Student: A tryptophan lies among the nonpolar side chains at this site on a carboxymuconolactone decarboxylase-like domain-containing protein from Actinomycetes. What suits such a surface?

Target: MTRTPGATSSPETYKTLIALDTRLASSLGKVLYDVVKLRASQINGCAYCVDMHARDLERLGMPTRTIYGIAAWEESPFFDETQRVALAFVERLTGGIDAVDDALWDTAGTLLGEQKRTDLLIAIGTINTWNMLGITTHLHPAP

Starting minibinder: KRTVEDVLEILRFLQEVFEEDDNVEPENMSALRFIAMEEIQNIQDENPDSDDEDLLELLEDLIYMLSEVEDGEEMYRIVNEILEAN

Computed backbone of the complex, before any changes:
């Protein structure tokens, strides 16, 4: 059972969303952005998004054990300080919006700089939007 | 019920995106793949037992392109070729 997708019913809005996604990927870099996208997708339960972002990380050369480790990143030694800060933002801002406390905010500023910290915040909102689209339209991984 | 023309509308959307955004990188490809696969899966789910050979061939070609083609310039070329043929 399917629902009408947005791309053909609202093409200009989807083009704007693609343009935003492109800018965020350029700002944060492919690896960091896909790590953030995968974790948010896991929290939200978007099966297509989880599959897609894991495959994207494989294409970028990330080892399979590191990709699996994203779901348990806090206890994993595979992630550098920048990745860990970004993942912490995802945890606070996905599945509900919790406070990003001053310490986390300041650490993100030190590691990313002001522009990329802002872009990370917006990126998580964008990822949640993509997840809502995929889930609500019942998108699933290709067999 | 979706048809070949509905699939071609997906291709026209992709064509417009490539033409409006000169920066075709892997990040762009993920969003494009998401959008195209959303429409393709909707068409497949609405036509699970279809024997329309033109539709099935077109869907198969698109799924292959979206799954296997990593280069945006190559994808844009393939999109254009399919549209010109139809």
């Amino acid at each position: 059972m399917t629902r009408t997708p947005g791309a053909t019913s609202s093409p200009e809005t989807y083009k704007t969303l693609i343009a935003l996604d492109t800018r965020l990927a350029s700002s944060l870099g492919k690896v960091l952005y896909d790590v953030v996208k995968l974790r948010a997708s896991q929290i939200n339960g978007c099966a297509y998004c989880v599959d897609m972002h894991a495959r994207d990380l494989e294409r970028l050369g990330m080892p399979t054990r590191t990709i699996y480790g994203i779901a348990a990143w806090e206890e994993s030694p595979f992630f550098d300080e920048t990745q860990r800060v970004a993942l912490a933002f995802v945890e606070r801002l996905t599945g509900g919006i919790d406070a990003v406390d001053d310490a986390l905010w300041d650490t993100a500023g030190t590691l990313l700089g002001e522009q990329k910290r802002t872009d990370l915040l917006i990126a998580i909102g964008t990822i949640n939007t993509w997840n809502m689209l995929g889930i609500t339209t019942h998108l699933h991984p290709a067999p | 019920k979706r048809t070949v023309e509905d699939v071609l509308e997906i291709l026209r959307f992709l064509q417009e995106v490539f033409e409006e955004d000169d920066n075709v990188e892997p990040e762009n490809m993920s969003a494009l793949r998401f959008i195209a696969m959303e429409e393709i899966q909707n068409i497949q789910d609405e036509n699970p037992d279809s024997d329309d050979e033109d539709l099935l061939e077109l869907l198969e070609d698109l799924i292959y392109m979206l799954s296997e083609v990593e280069d945006g310039e190559e994808m844009y070329r393939i999109v254009n070729e399919i549209l010109e043929a139809n």

Tutor: The structures and effects we discuss are computed, so real binding may differ. Substitutions are always in the binder, and the residues they touch are the target's.

Student: What does the first trial, P26A, do?

Tutor: This loop proline only grazes target K30. Predicted binding is essentially unchanged, although alanine makes a backbone hydrogen bond to K30. The start remains the current lead.

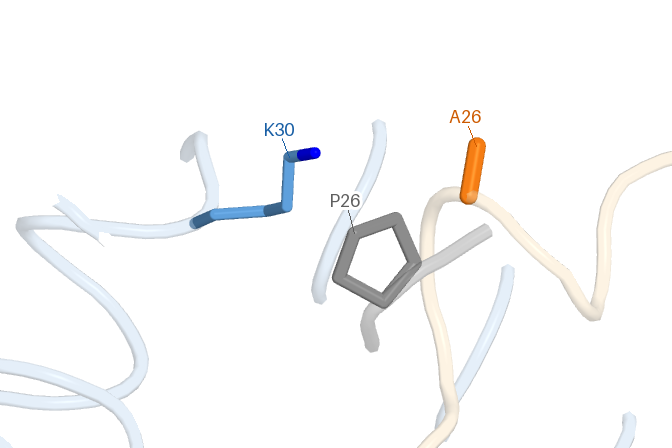
P26A beside target K30, with the old side chain gray, the new one orange and target residues blue. Only one of the repeated predictions is pictured each time, with dashes for its possible hydrogen bonds; the discussion ignores those that don't recur across predictions.

Student: And F13L, D21M and E46Y together?

Tutor: F13 rests against target P11, K15 and I18, binder D21 has no steady partner, and E46 hydrogen-bonds to T2. The calculation has no preference, so none is kept. L13 touches A7 instead, M21 reaches I18 and T22, and Y46 loses T2, so gains may offset losses.

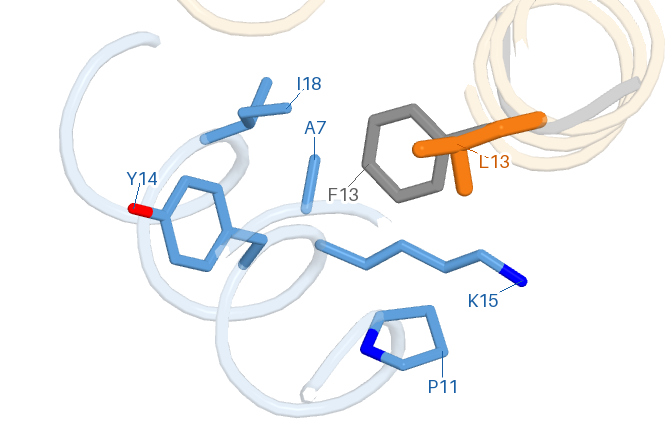
F13L with target A7, P11, Y14, K15 and I18.

Student: What about I35V, in the second helix?

Tutor: I35 sits against target A7, Y14, I18 and W130. Valine is predicted to boost binding and joins the current lead. It keeps those partners, while binder A31 gains I18 and target D21. Perhaps the smaller side chain lets the helix settle closer.

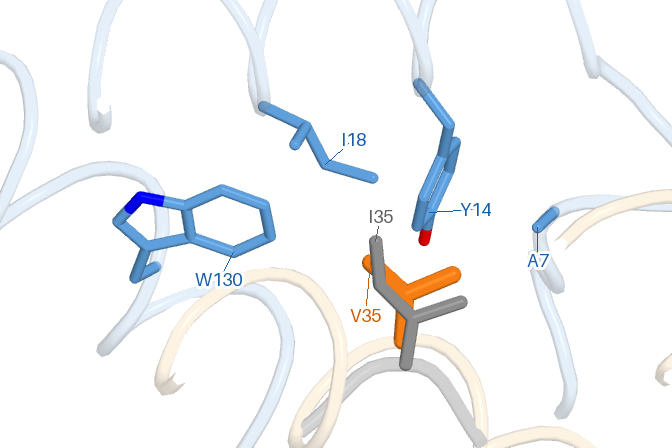
I35V among target A7, Y14, I18 and W130.

Student: How do F13I, N28Y and Q41V fare?

Tutor: F13 covers a patch from target A7 to I18, N28 skims T22, A25 and K30, and Q41 hydrogen-bonds to the backbone of H138 and H140. The set is strongly disfavored by the calculation. No reliable binding arrangement emerges, so the cause is uncertain, though valine cannot make glutamine's side-chain hydrogen bonds.

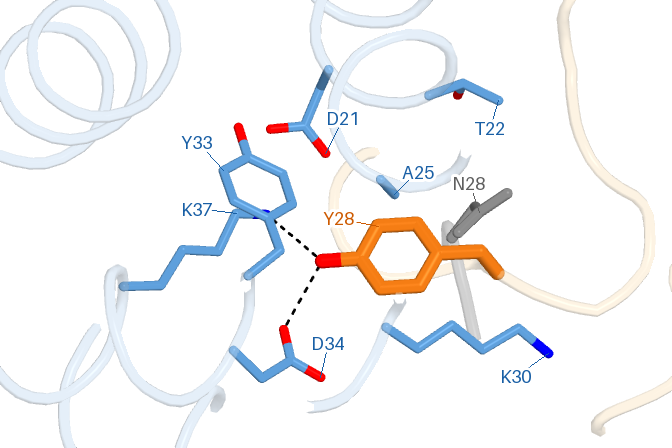
N28Y near target D21, T22, A25 and K30.

Student: And N23D, E27D and F34N?

Tutor: N23 brushes target T22 and R23, E27 touches K30 and L60, and F34 nestles among Y48, C49, W130, L133, G134 and L139. These substitutions are predicted to diminish binding sharply, and the binder cannot be placed with confidence. Putting a small polar residue in that largely nonpolar pocket is the likeliest cause, though it is not isolated.

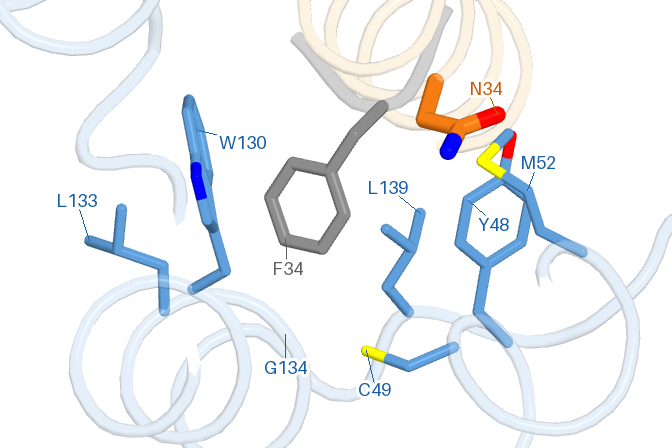
F34N, laid onto the earlier design's pose, among target Y48, M52, W130, L133 and L139.

Student: What happens with L66E, in the third helix?

Tutor: L66 has no lasting contact with the target. The calculation strongly favors glutamate, which is carried forward. E66 lies against target Y48, hydrogen-bonds to it and forms a salt bridge with R55. An acid seems to suit these neighbors, bringing an idle position into the interface.

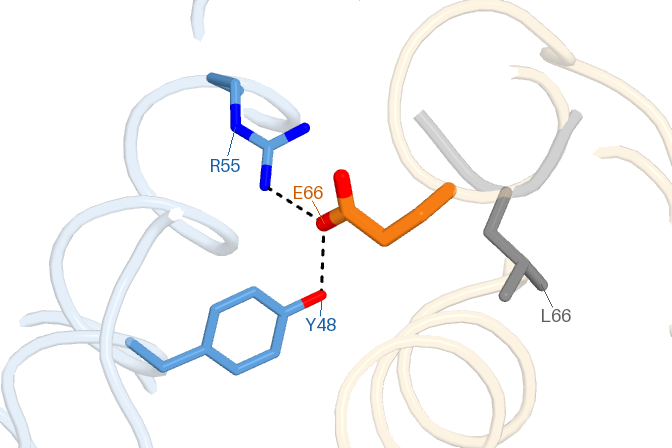
L66E with target Y48 and R55.

Student: What of the loop substitutions P26D, E27V and N28S?

Tutor: P26 now has no steady partner, E27 makes a backbone hydrogen bond to target K30, and N28 touches A25. The trio is predicted to boost binding and enters the current lead. S28 hydrogen-bonds to target D21 and, through backbone, to T22, while D26 and V27 make only glancing contact. Serine may anchor the loop, but the credit belongs to the group.

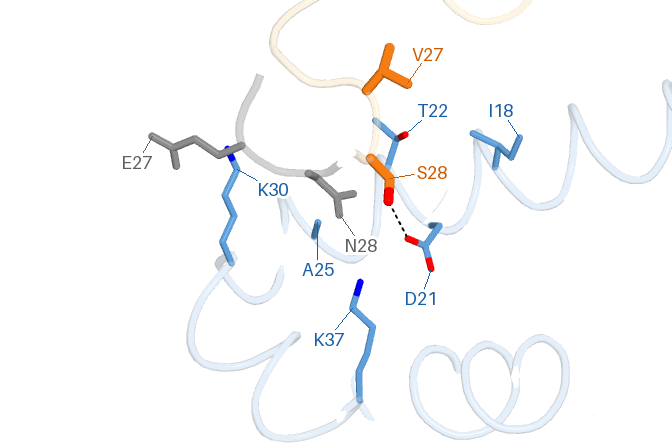
N28S and E27V near target I18, D21, T22, A25 and K30.

Student: And R33M, M37L and E46N?

Tutor: R33 touches target M52 and forms a salt bridge with D56, despite the like charge of nearby R59. M37 lies on Y48 and L139, and E46 on T2. Predicted binding is greatly diminished. M33 keeps M52 and L37 keeps its partners, but N46 hardly reaches T2 and the salt bridge is gone. Losing that charge pair is a plausible cause.

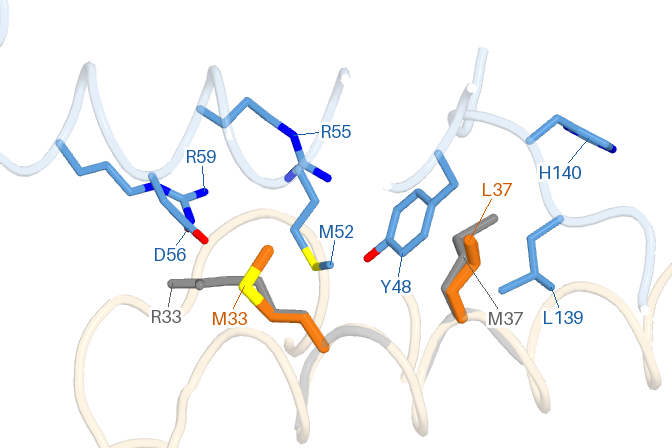
R33M and M37L with target Y48, M52, D56, R59 and L139.

Student: What does E38F do alone?

Tutor: E38 hydrogen-bonds to target Y14 and leans on it and L139. Phenylalanine is disfavored by the calculation, so glutamate stays. The ring meets P5, T137 and L139, but both it and binder V35 are out of contact with Y14. Added nonpolar surface apparently cannot make up for that.

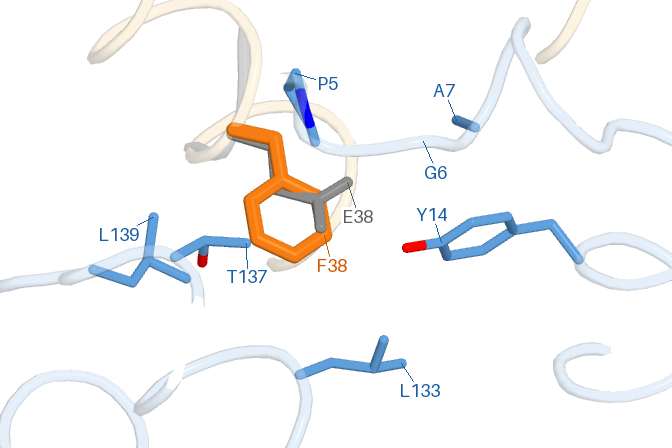
E38F among target P5, Y14, T137 and L139.

Student: And D45S?

Tutor: D45 just reaches target T2. Predicted binding holds level, and the current lead stands. Serine hydrogen-bonds to T2, but a bond to a probably mobile chain end may be worth little.

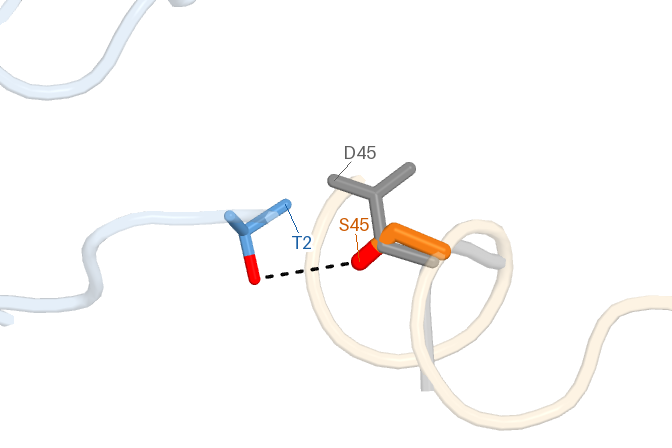
D45S beside target T2.

Student: How about I10F with D21S?

Tutor: I10 touches target T8, and binder D21 grazes T22. The pair is favored by the calculation and is kept. F10 rests on A7, S21 has no steady partner, and binder A31 and F34 regain target D21 and C49, respectively. The binder may seat better, though neither substitution can be credited alone.

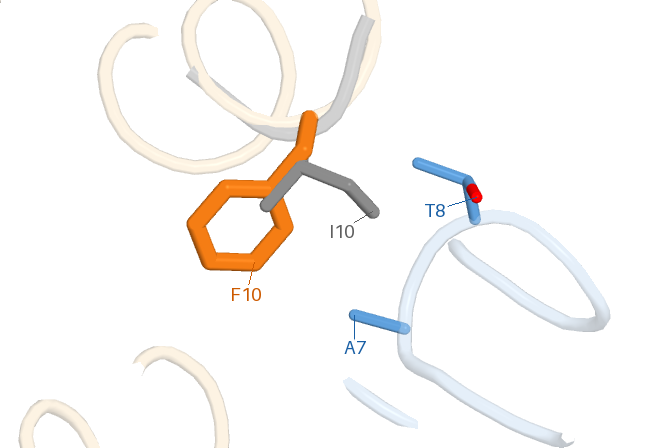
I10F with target A7 and T8.

Student: What does N42E change?

Tutor: N42 touches target T4 and hydrogen-bonds to the backbone of P5. The calculation rates the variant about equal, so it is set aside. E42 only skims T2, R3 and T4, suggesting that asparagine's bond is dispensable.

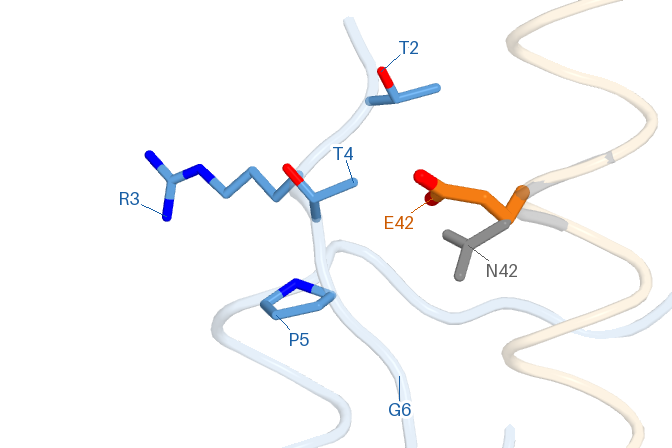
N42E near target T2, R3, T4 and P5.

Student: And M65L?

Tutor: M65, in the third helix, has no steady target contact. Expected binding stays much the same, and methionine remains. Leucine finds no partner either, which probably explains it.

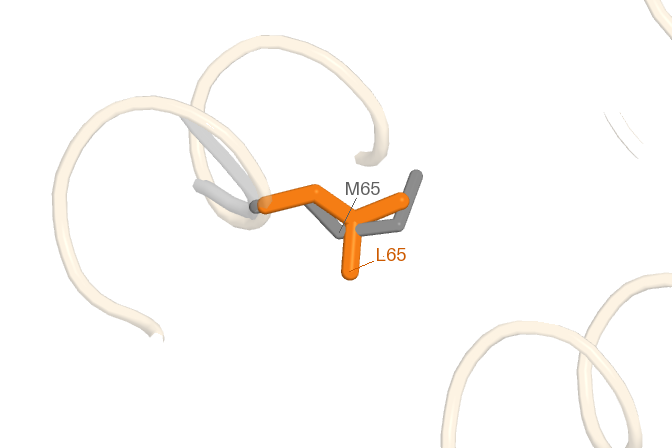
M65L, with no target residue close enough to draw.

Student: What comes of S28L, A31M and E38N?

Tutor: S28 hydrogen-bonds to target D21, A31 fits against that residue, I18 and W130, and E38 bonds to Y14. This trial is heavily disfavored by the calculation. The bonds to D21 and Y14 vanish, and M31 loses I18. Lost polar pairing and crowding beside W130 could both contribute.

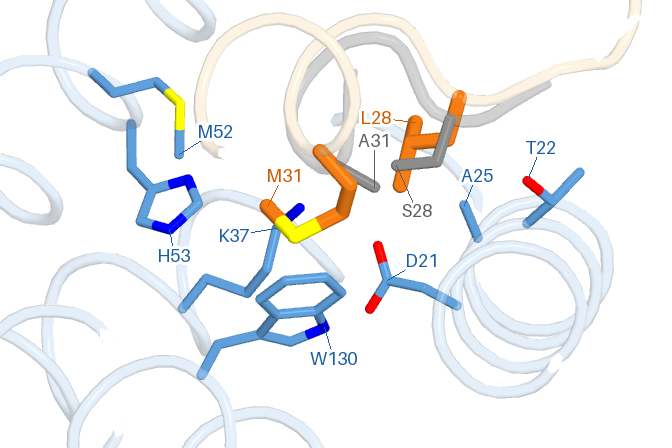
S28L and A31M near target D21, T22, A25 and W130.

Student: And E20D with M37Q?

Tutor: E20 forms a salt bridge with target K15, while M37 touches Y48, L139 and A142. The prediction is a tie, and neither is adopted. D20 keeps the bridge, and Q37 keeps Y48 and L139 while bonding to the backbone of H140, so both seem adequate replacements.

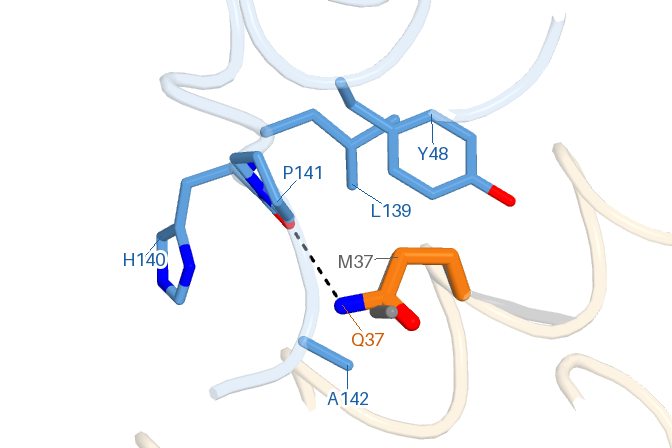
M37Q with target Y48, L139, H140 and A142.

Student: What about Q15R, I63E and I78V?

Tutor: None of these helical positions steadily touches the target. The calculation is indifferent, leaving the current lead in place. The new side chains make no steady contact either, which is the likely reason.

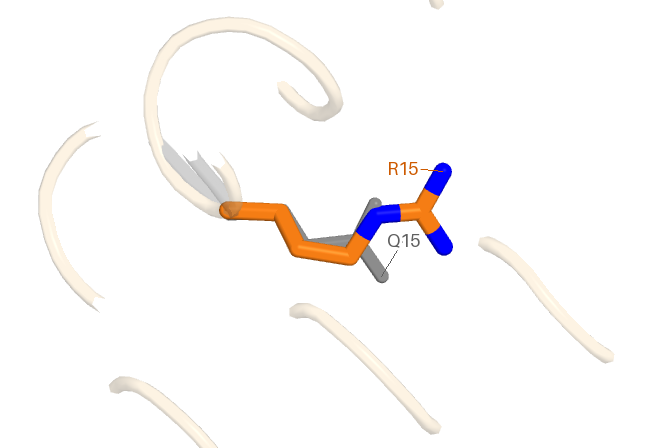
Q15R, with no target residue near enough to show.

Student: And F13I by itself?

Tutor: F13 contacts target A7, P11, Y14, K15 and I18. Binding is predicted to stay about the same, so phenylalanine is retained. Isoleucine covers A7, T8, P11 and K15, while binder V35 picks up I18 and W130, perhaps compensating. This points to N28Y or Q41V in the earlier trial containing F13I, although the surrounding sequence has since changed.

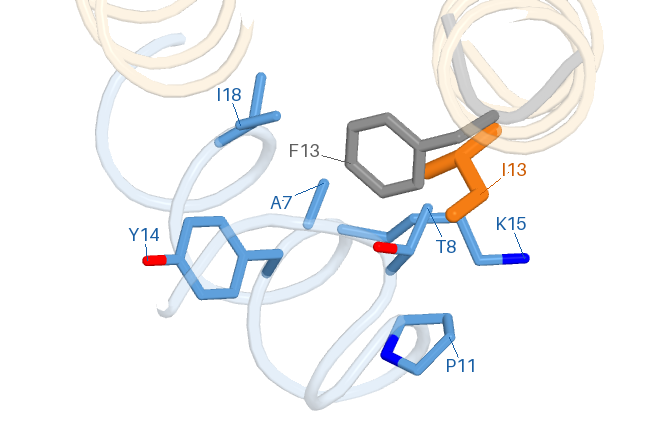
F13I among target A7, T8, P11, Y14, K15 and I18.

Student: Which design ranks best overall?

Tutor: The one carrying I10F, D21S, P26D, E27V, N28S, I35V and L66E. The calculation favors it far above the start and models its interface with confidence.

Its sequence: KRTVEDVLEFLRFLQEVFEESDNVEDVSMSALRFVAMEEIQNIQDENPDSDDEDLLELLEDLIYMESEVEDGEEMYRIVNEILEAN

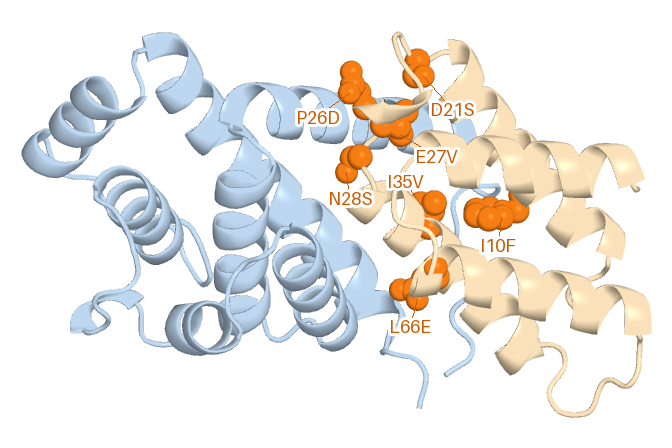
The final complex, with the target pale blue, the binder pale orange and side chains that differ from the start as orange spheres.

Student: So what does this target want from a binder?

Tutor: The predictions favor a helix with aromatic F34 in the pocket lined by target Y48, W130 and L139, flanked by compact A31 and V35. Around that core they favor matched polar partners, most clearly binder E66 for target Y48 and R55, and E38 for Y14. Grouped substitutions also suggest keeping binder S28 for target D21, R33 for D56, and Q41 for the backbone around H140.

Binder positions 13, 20, 37, 42 and 45 tolerate the alternatives seen in the neutral trials, and an extra bond to the target's N-terminus brings no predicted gain. The calculation argues against phenylalanine at binder position 38 and, less directly, against a small polar residue at 34, bulk at 28 or 31, and removing the positive charge at 33.